Q: The target is an SRPBCC domain-containing protein from an Eisenbacteria bacterium, possibly one domain of a longer chain. Proteins of this superfamily typically share a fold built around a deep ligand-binding cavity.
Target sequence: MSTPPATQVRVTRRFASPPERVFDTWLDPQRARTFLFSTPAGEIVRAEIDPRVGGTFRIVDRRQGKDVEHVGTYLELERPRRIAFEYSADHSDRSRVSLDVVPSGSGSGVTLIHELHPKWADFAERAHAAWTMMLEKLAATLGEGAPGAGGSPSRAA
The binder is an 88-residue helical miniprotein.
Starting binder sequence: QKSRKEKLAEVAKKLVKLFESMAEKNPDLIKELFKNGYDLDYMIILVAHEEGESLSDEEVEEVKEIFLEALGEADPELKEAFEEYLKQ

Here is the predicted structure of the unmutated complex.
Amino acid sequence: MSTPPATQVRVTRRFASPPERVFDTWLDPQRARTFLFSTPAGEIVRAEIDPRVGGTFRIVDRRQGKDVEHVGTYLELERPRRIAFEYSADHSDRSRVSLDVVPSGSGSGVTLIHELHPKWADFAERAHAAWTMMLEKLAATLGEGAPGAGGSPSRAA
Amino acid sequence: QKSRKEKLAEVAKKLVKLFESMAEKNPDLIKELFKNGYDLDYMIILVAHEEGESLSDEEVEEVKEIFLEALGEADPELKEAFEEYLKQ
């Protein structure tokens, strides 16, 4: 029996920061708490990261007095170019996420791929928006661009 | 040119279609979505972002009202269940 095919969500973004800064910022709990798994109305209240293959993380977003716990395990860490992990939020199915970071001029090109379980196929557009907003916050954490720079790309006519 | 009010209604309409589709396929997914922190306010913000819009808090509340009214017209039982989810 074959495993059902995953639904892929792919988000790209350019950063002015070099790959090493992007990679290290993602894995630094003090910096990651400003963007990773955060939501517009929420606040990250716990950020624990063991940045090694097989290491775990726990990042808790509190919104309106309710906590959502994101826990996961790092599958690949190839500084500065690749982070891959699996994670779940509050007992959800585990899913795989990879982040590829490549040089782009003096900065970086980032590609994030989230492999959703097929039952979440209708959610793919929301997952795309959620990661896009999260990468906008990462840019702010890195000290790049106005808050709207990543959040208002012209939609193609 | 769409008015601001028409844009908010489109966000609400997209949410109705999404939740009706999820309920038809597997109604437990709606409960799981909320447990994962994708409550109605956040879902509204995400769908608006897909449409290129950044909503004020007041606009989020307006979309919520439009959504619940439209859902009640389309599927009153789903609206009632949805309102119970919002209390949790």
Where on the target does the binder sit?

A: Mostly along one target helix, from D122 to E136, which offers acids (D122, E125, E136), a base (R126) and greasy or small residues (F123, A129, A130, M133). Beside it lie W120 and K119 in a loop, T39 and P40 in another, and a strand region with R63, K66 and A89. The binder covers this with helices 1, 2 and 3 and the loop between the last two. Nothing here is measured in a lab: the structures are computed, and each effect is called from how well a structure prediction model rates the interface.

Q: The first candidate carries L18F and Y38S. In the parent sequence, L18 on helix 1 lies against the target's D122 and R126, and Y38, in the loop before helix 3, rests on F123. What's the predicted binding outcome?

A: A reduction, so the parent sequence stays. F18 now meets D122 and F123, but S38 has only a faint contact with R63, and the hydrogen bond from the binder's S21 to D122 disappears. A likely factor is that serine is too small to replace tyrosine's contact with F123, though the pair can't be separated.

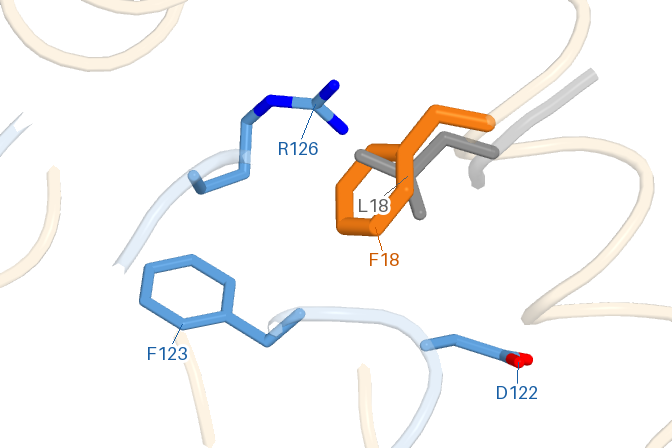
L18F on the binder, with target residues D122, F123 and R126; the old side chain is gray, the new one orange and the target blue. These views use one predicted model apiece and draw its polar contacts as dashes; a bond that most other predictions lack is treated as absent in the text.

Q: Next, L29Y with E51R. L29 on helix 2 sits against K119 and W120; E51 on helix 3 has no steady target contact. Does this candidate weaken or strengthen the predicted association?

A: It weakens it, by a large margin, and the parent sequence is kept. The binder's pose shifts, Y29 only grazes W120, and L18 loses D122. Perhaps the bulkier, more polar tyrosine doesn't fit the space leucine fills.

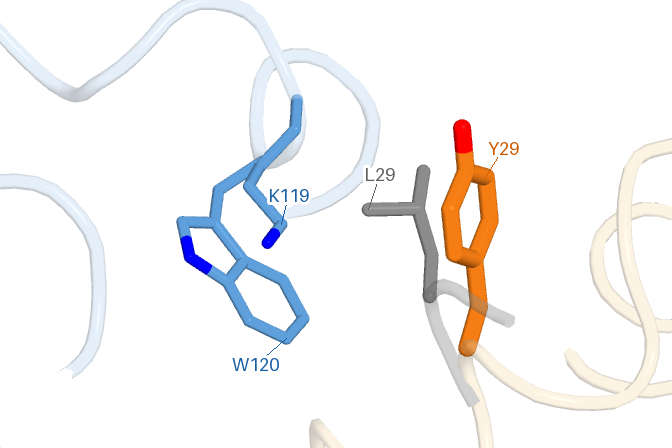
L29Y on the binder, beside target residues K119 and W120.

Q: K35M and Y38F come together. K35 on helix 2 makes slight contact with V68 and D90, while Y38 rests on F123. Does the candidate retain less predicted affinity than the parent sequence?

A: Yes, it retains less, and the parent sequence stands. M35 only brushes D90, and F38 has no steady contact. Residues 18, 19 and 22 of helix 1 crowd onto F123 instead, while the backbone hydrogen bond from G37 to R63 is lost. This looks like a rearranged interface, and the contacts don't show which replacement causes it.

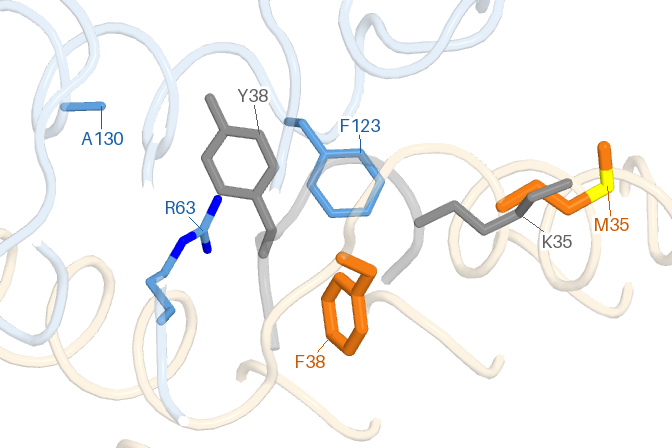
K35M and Y38F on the binder, with target residues R63, F123 and A130.

Q: Now K13E and N36M. K13 on helix 1 touches nothing on the target steadily; N36, on helix 2, lies against A89. If the budget covers only variants predicted to improve binding, does this one qualify?

A: It qualifies: predicted binding goes up, and both replacements carry into a new parent sequence. M36 keeps A89 and adds S92 and W120, while E13 still makes no steady contact. Methionine's longer, greasier side chain plausibly suits this patch better than asparagine, although K13E can't be ruled out as a contributor.

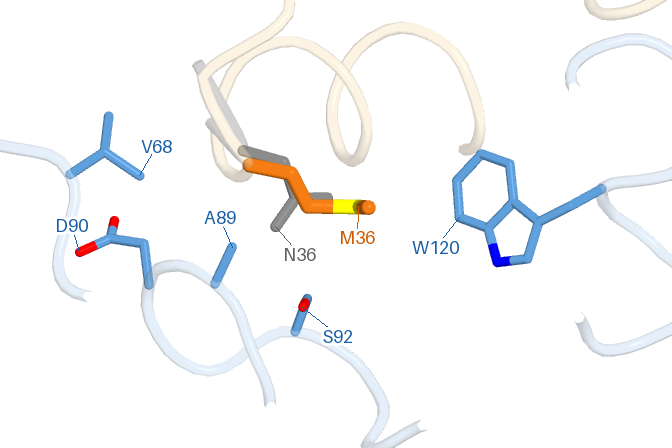
N36M on the binder, with target residues V68, A89, D90, S92 and W120.

Q: On that parent, take E32N with E50K. E32 on helix 2 forms a salt bridge with K119 and lies against W120, with D93's like charge nearby. E50 on helix 3 pairs with R126 by a salt bridge and a hydrogen bond to its backbone, and also lies against E125. Is the candidate worse at binding, by prediction?

A: Yes, far worse, so the parent sequence doesn't change. The model no longer settles on a reliable placement, so no new contacts can be read. One plausible problem is charge: E32N removes a partner for K119, and E50K sets a positive group near R126.

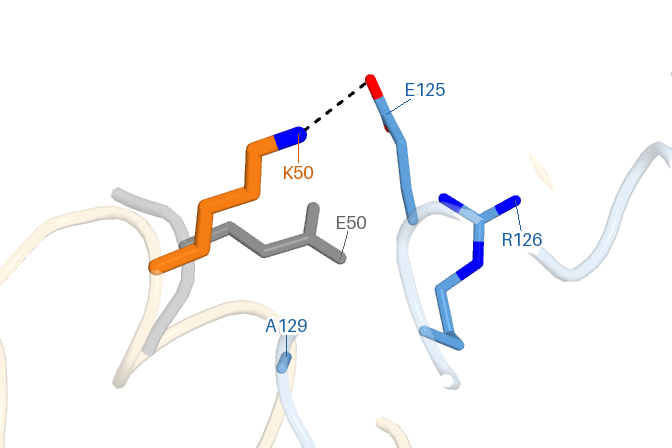
E50K on the binder, with target residues E125, R126 and A129.

Q: E50K appears again, this time with L29I. L29 contacts K119 and W120, and E50 has the same partners as before. What's the predicted binding outcome?

A: A large reduction; the parent sequence holds. I29 keeps W120 but loses K119, and K50 has only marginal contact with E125 and R126. The salt bridge to R126 is gone, and like charges there probably hurt. E50K is common to both failures, but it is never tested alone.

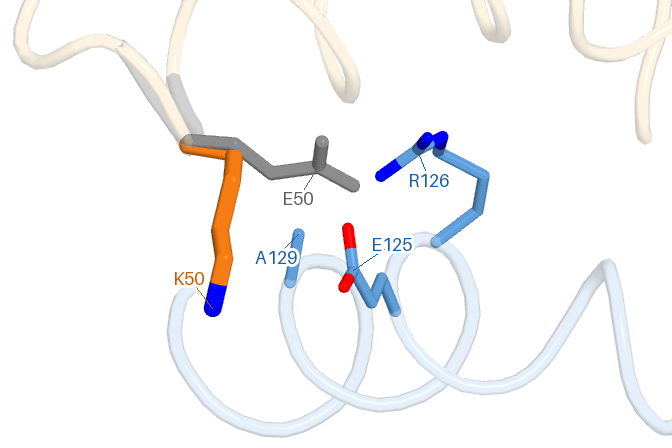
E50K on the binder in its second pairing, with target residues E125, R126 and A129.

Q: A triple: L33I, G37D and V47L. L33 on helix 2 sits against W120 and F123, G37 in the loop gives a backbone hydrogen bond to R63, and V47 on helix 3 lies against R126. Does this weaken or strengthen the predicted association?

A: It weakens it greatly, and the parent sequence remains. No dependable pose emerges, so the contacts can't assign blame. A possible contributor is G37D, since a glycine in a loop can adopt backbone shapes that aspartate tolerates poorly.

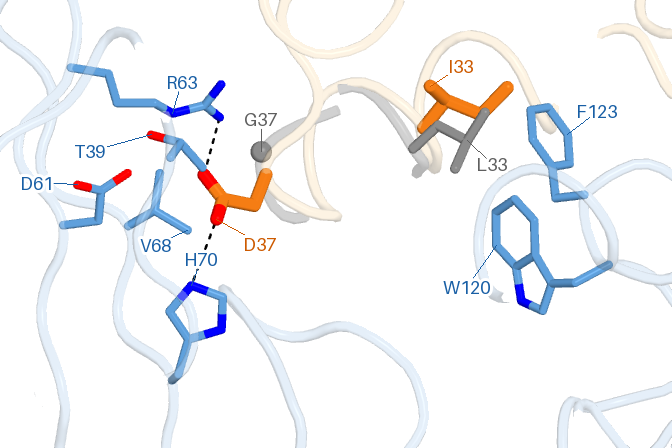
L33I and G37D on the binder, with target residues T39, D61, R63, V68, H70, W120 and F123.

Q: S54K, A70L and F82L all fall away from the interface, in a loop, helix 4 and helix 5. None of the old residues touches the target steadily. Does the candidate retain less predicted affinity than the parent sequence?

A: No, it is predicted to hold more, and all three replacements join the parent sequence. The new residues don't touch the target either. Elsewhere, K14 gains a salt bridge with E125, while G37 loses its backbone hydrogen bond to R63 and M43 loses R126. Those mixed changes don't explain the gain; an indirect effect through the binder's own fold is possible.

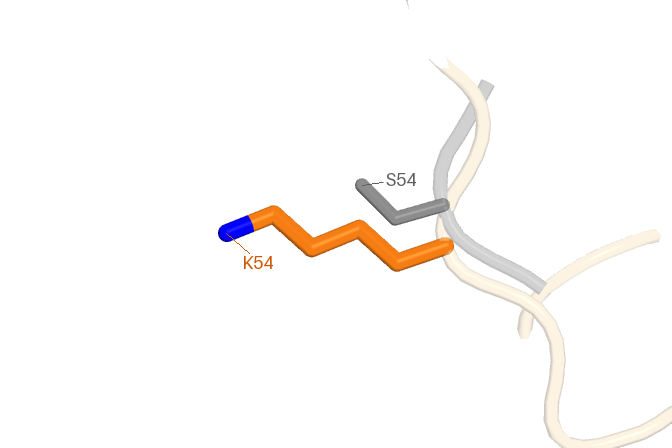
S54K on the binder, with no target residue close enough to be drawn.

Q: Helix 1 takes three replacements: K14Q, L18Y and S21A. K14 bridges to E125 with R126's like charge close by, L18 touches D122, F123 and R126, and S21 hydrogen-bonds to D122. Under the same budget rule, does it qualify?

A: It doesn't; predicted binding drops sharply, and the parent sequence is retained. Y18 keeps all three of leucine's neighbors, but Q14 and A21 have no steady contact. The likeliest loss is polar: glutamine has no charge to offer E125, and alanine can't make serine's side-chain hydrogen bond to D122.

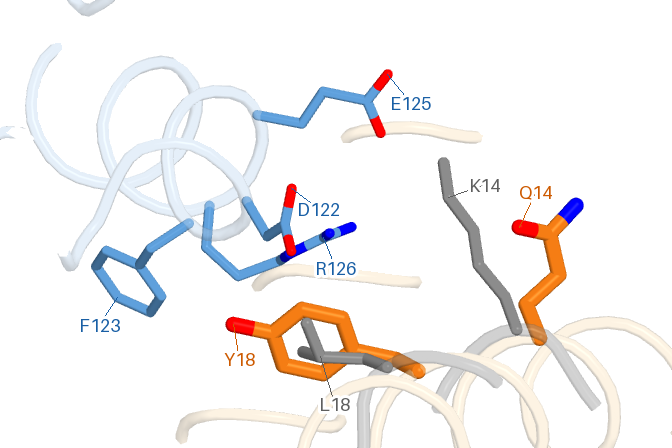
K14Q and L18Y on the binder, with target residues D122, F123, E125 and R126.

Q: On helix 3, Y42F and V47A. Y42 lies against T39, P40 and R63, and V47 against R126. Is this candidate predicted to be worse than the parent sequence?

A: Yes, it is worse, and the parent sequence is unchanged. F42 keeps T39 and P40 but loses R63, while A47 hardly reaches R126. The K14 bridge to E125 and a hydrogen bond from D41 to Q64 also go. Losing tyrosine's hydroxyl and valine's bulk may both matter.

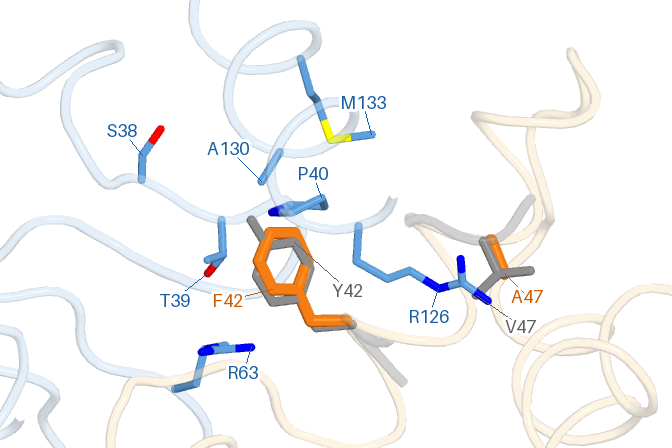
Y42F and V47A on the binder, with target residues S38, T39, P40, R63, R126, A130 and M133.

Q: L33Q pairs with D39R. L33 touches W120 and F123; D39, in the loop before helix 3, forms a salt bridge with R63. What's the binding outcome, as predicted?

A: A steep reduction, leaving the parent sequence in place. The modelled complex has no trustworthy pose. D39R would swap an attraction to R63 for a repulsion, and L33Q puts a polar group where leucine met two aromatic rings, so either could contribute.

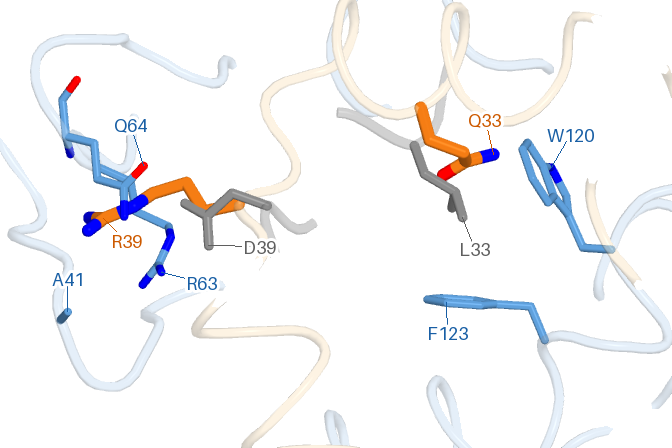
L33Q and D39R on the binder, laid onto the earlier design's pose, with target residues A41, R63, Q64, W120 and F123.

Q: L33F, M36I and H49V follow. L33 touches W120 and F123, M36 touches A89, S92 and W120, and H49 on helix 3 contacts T132 and M133 and hydrogen-bonds to E136. Does this weaken or strengthen the predicted association?

A: It weakens it by a wide margin; the parent sequence survives. F33 keeps both aromatic neighbors, but I36 makes only light contacts and loses W120. V49 moves to A129 and, having no polar side-chain group, can't keep the hydrogen bond to E136. That loss is a reasonable suspect, not an isolated cause.

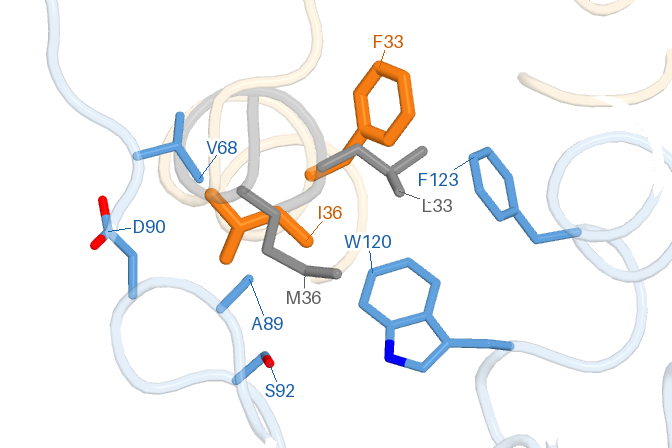
L33F and M36I on the binder, with target residues V68, A89, D90, S92, W120 and F123.

Q: L18F returns, now with Q1H. L18 touches D122, F123 and R126, and Q1, at the binder's start, has no steady contact. Does the candidate retain less predicted affinity than the parent sequence?

A: No, it holds more, and both replacements enter the parent sequence. F18 keeps D122 and F123 but gives up R126; H1 touches nothing steadily. M43 regains R126 and Q88 a backbone hydrogen bond to K66, while E32 loses its salt bridge with K119. An aromatic side chain suits F123, which may help, but Q1H came along too.

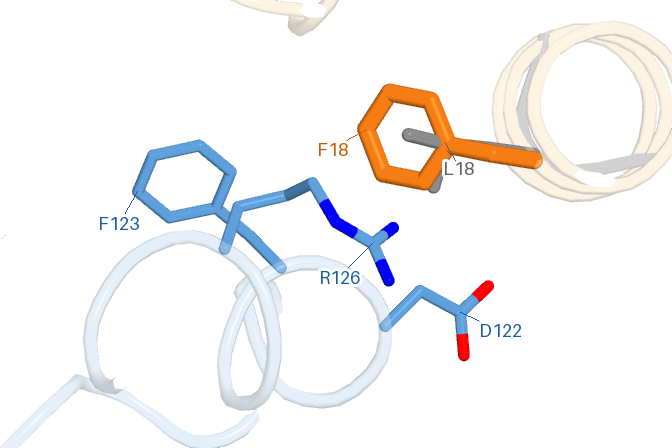
L18F on the binder in the later parent sequence, with target residues D122, F123 and R126.

Q: K25R and Y38F are both close swaps. K25 on helix 1 has a salt bridge with D122, and Y38 rests on F123. Does this pair qualify for the improvement-only budget?

A: It doesn't; predicted binding is about flat, so the parent sequence stays. R25 keeps the salt bridge and F38 keeps F123. The preserved charge and aromatic ring fit the lack of change.

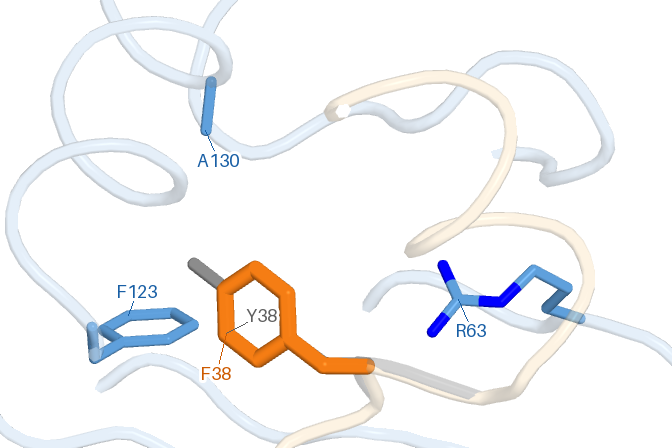
Y38F on the binder, with target residues R63, F123 and A130.

Q: M22F, L33Q and L46V go in together. M22 on helix 1 touches W120, L33 touches W120 and F123, and L46 on helix 3 covers R126, A129 and A130. Is the candidate predicted to be worse?

A: Yes, much worse, and the parent sequence carries on. F22 and Q33 keep their neighbors, but V46 retains only R126, and K14 loses its bridge to E125. Valine's shorter side chain may leave the alanines uncovered, while Q33 is polar against aromatic rings.

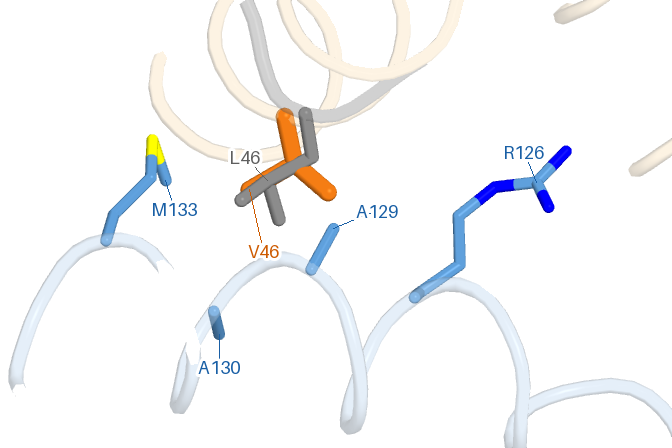
L46V on the binder, with target residues R126, A129, A130 and M133.

Q: Finally, Y38F, Y42Q and I45L. Y38 rests on F123, Y42 on T39, P40 and R63, and I45 on helix 3 contacts P40 and M133. What's the predicted binding outcome?

A: A large reduction, so the parent sequence is not replaced. F38 keeps F123. Q42 keeps its old neighbors, adds A41 and gains hydrogen bonds to T39 and A41's backbone, yet that doesn't rescue the candidate. L45 loses M133, and K14 loses E125. The missing aromatic ring at 42 is one possible reason.

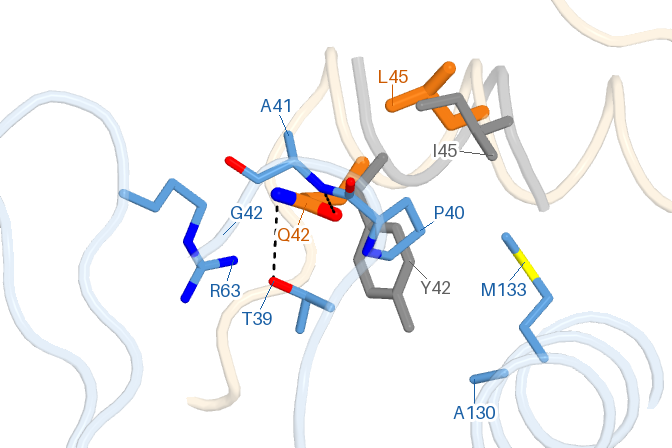
Y42Q and I45L on the binder, with target residues T39, P40, A41, G42, R63, A130 and M133.

Q: Which sequence ends up best, and how does it differ from the start?

A: The one with Q1H, K13E, L18F, N36M, S54K, A70L and F82L, predicted to be far better than the start, with a confident modelled interface.
Final binder sequence: HKSRKEKLAEVAEKLVKFFESMAEKNPDLIKELFKMGYDLDYMIILVAHEEGEKLSDEEVEEVKEIFLELLGEADPELKEALEEYLKQ

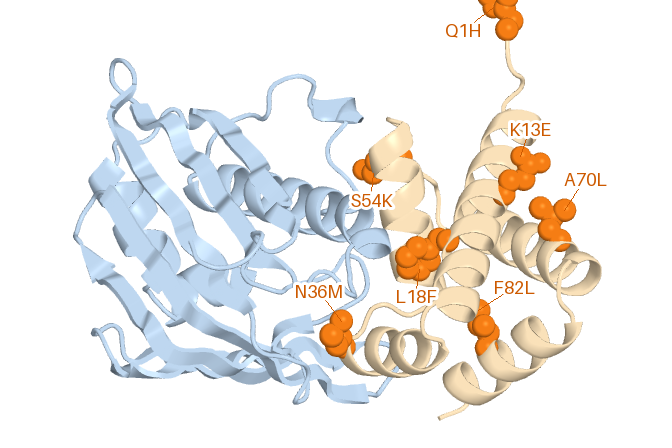
The whole final complex, target pale blue and binder pale orange, with the side chains that differ from the start as orange spheres.

Q: What does this target want from a binder?

A: The predictions favor greasy side chains of the right shape around W120 and F123. Leucine at 33 is the safest choice: isoleucine, glutamine and phenylalanine all appear only in candidates that fall far behind. Leucine at 29 looks similar, and methionine at 36 reaches W120 where asparagine doesn't. Phenylalanine at 18 is in the best design, but it also appears in a losing pair, so its value depends on context or partners. At 38, an aromatic ring seems enough when it stays on F123.

Along the target's helix, charges should be matched: a base at 14 for E125, a base at 25 for D122, and an acid at 50 for R126. An acid at 39 likewise suits R63. The predictions also favor keeping S21 and H49 for their hydrogen bonds, tyrosine at 42 for its ring and hydroxyl together, and leucine at 46 for the alanines.

What to avoid is a positive charge facing R126 or R63, a polar group at 33, and trimming side chains that cover the helix. Most of these edits came in groups, so these are leanings rather than isolated effects. The gain from S54K, A70L and F82L is also a reminder that positions away from the interface can matter for reasons the contacts don't show.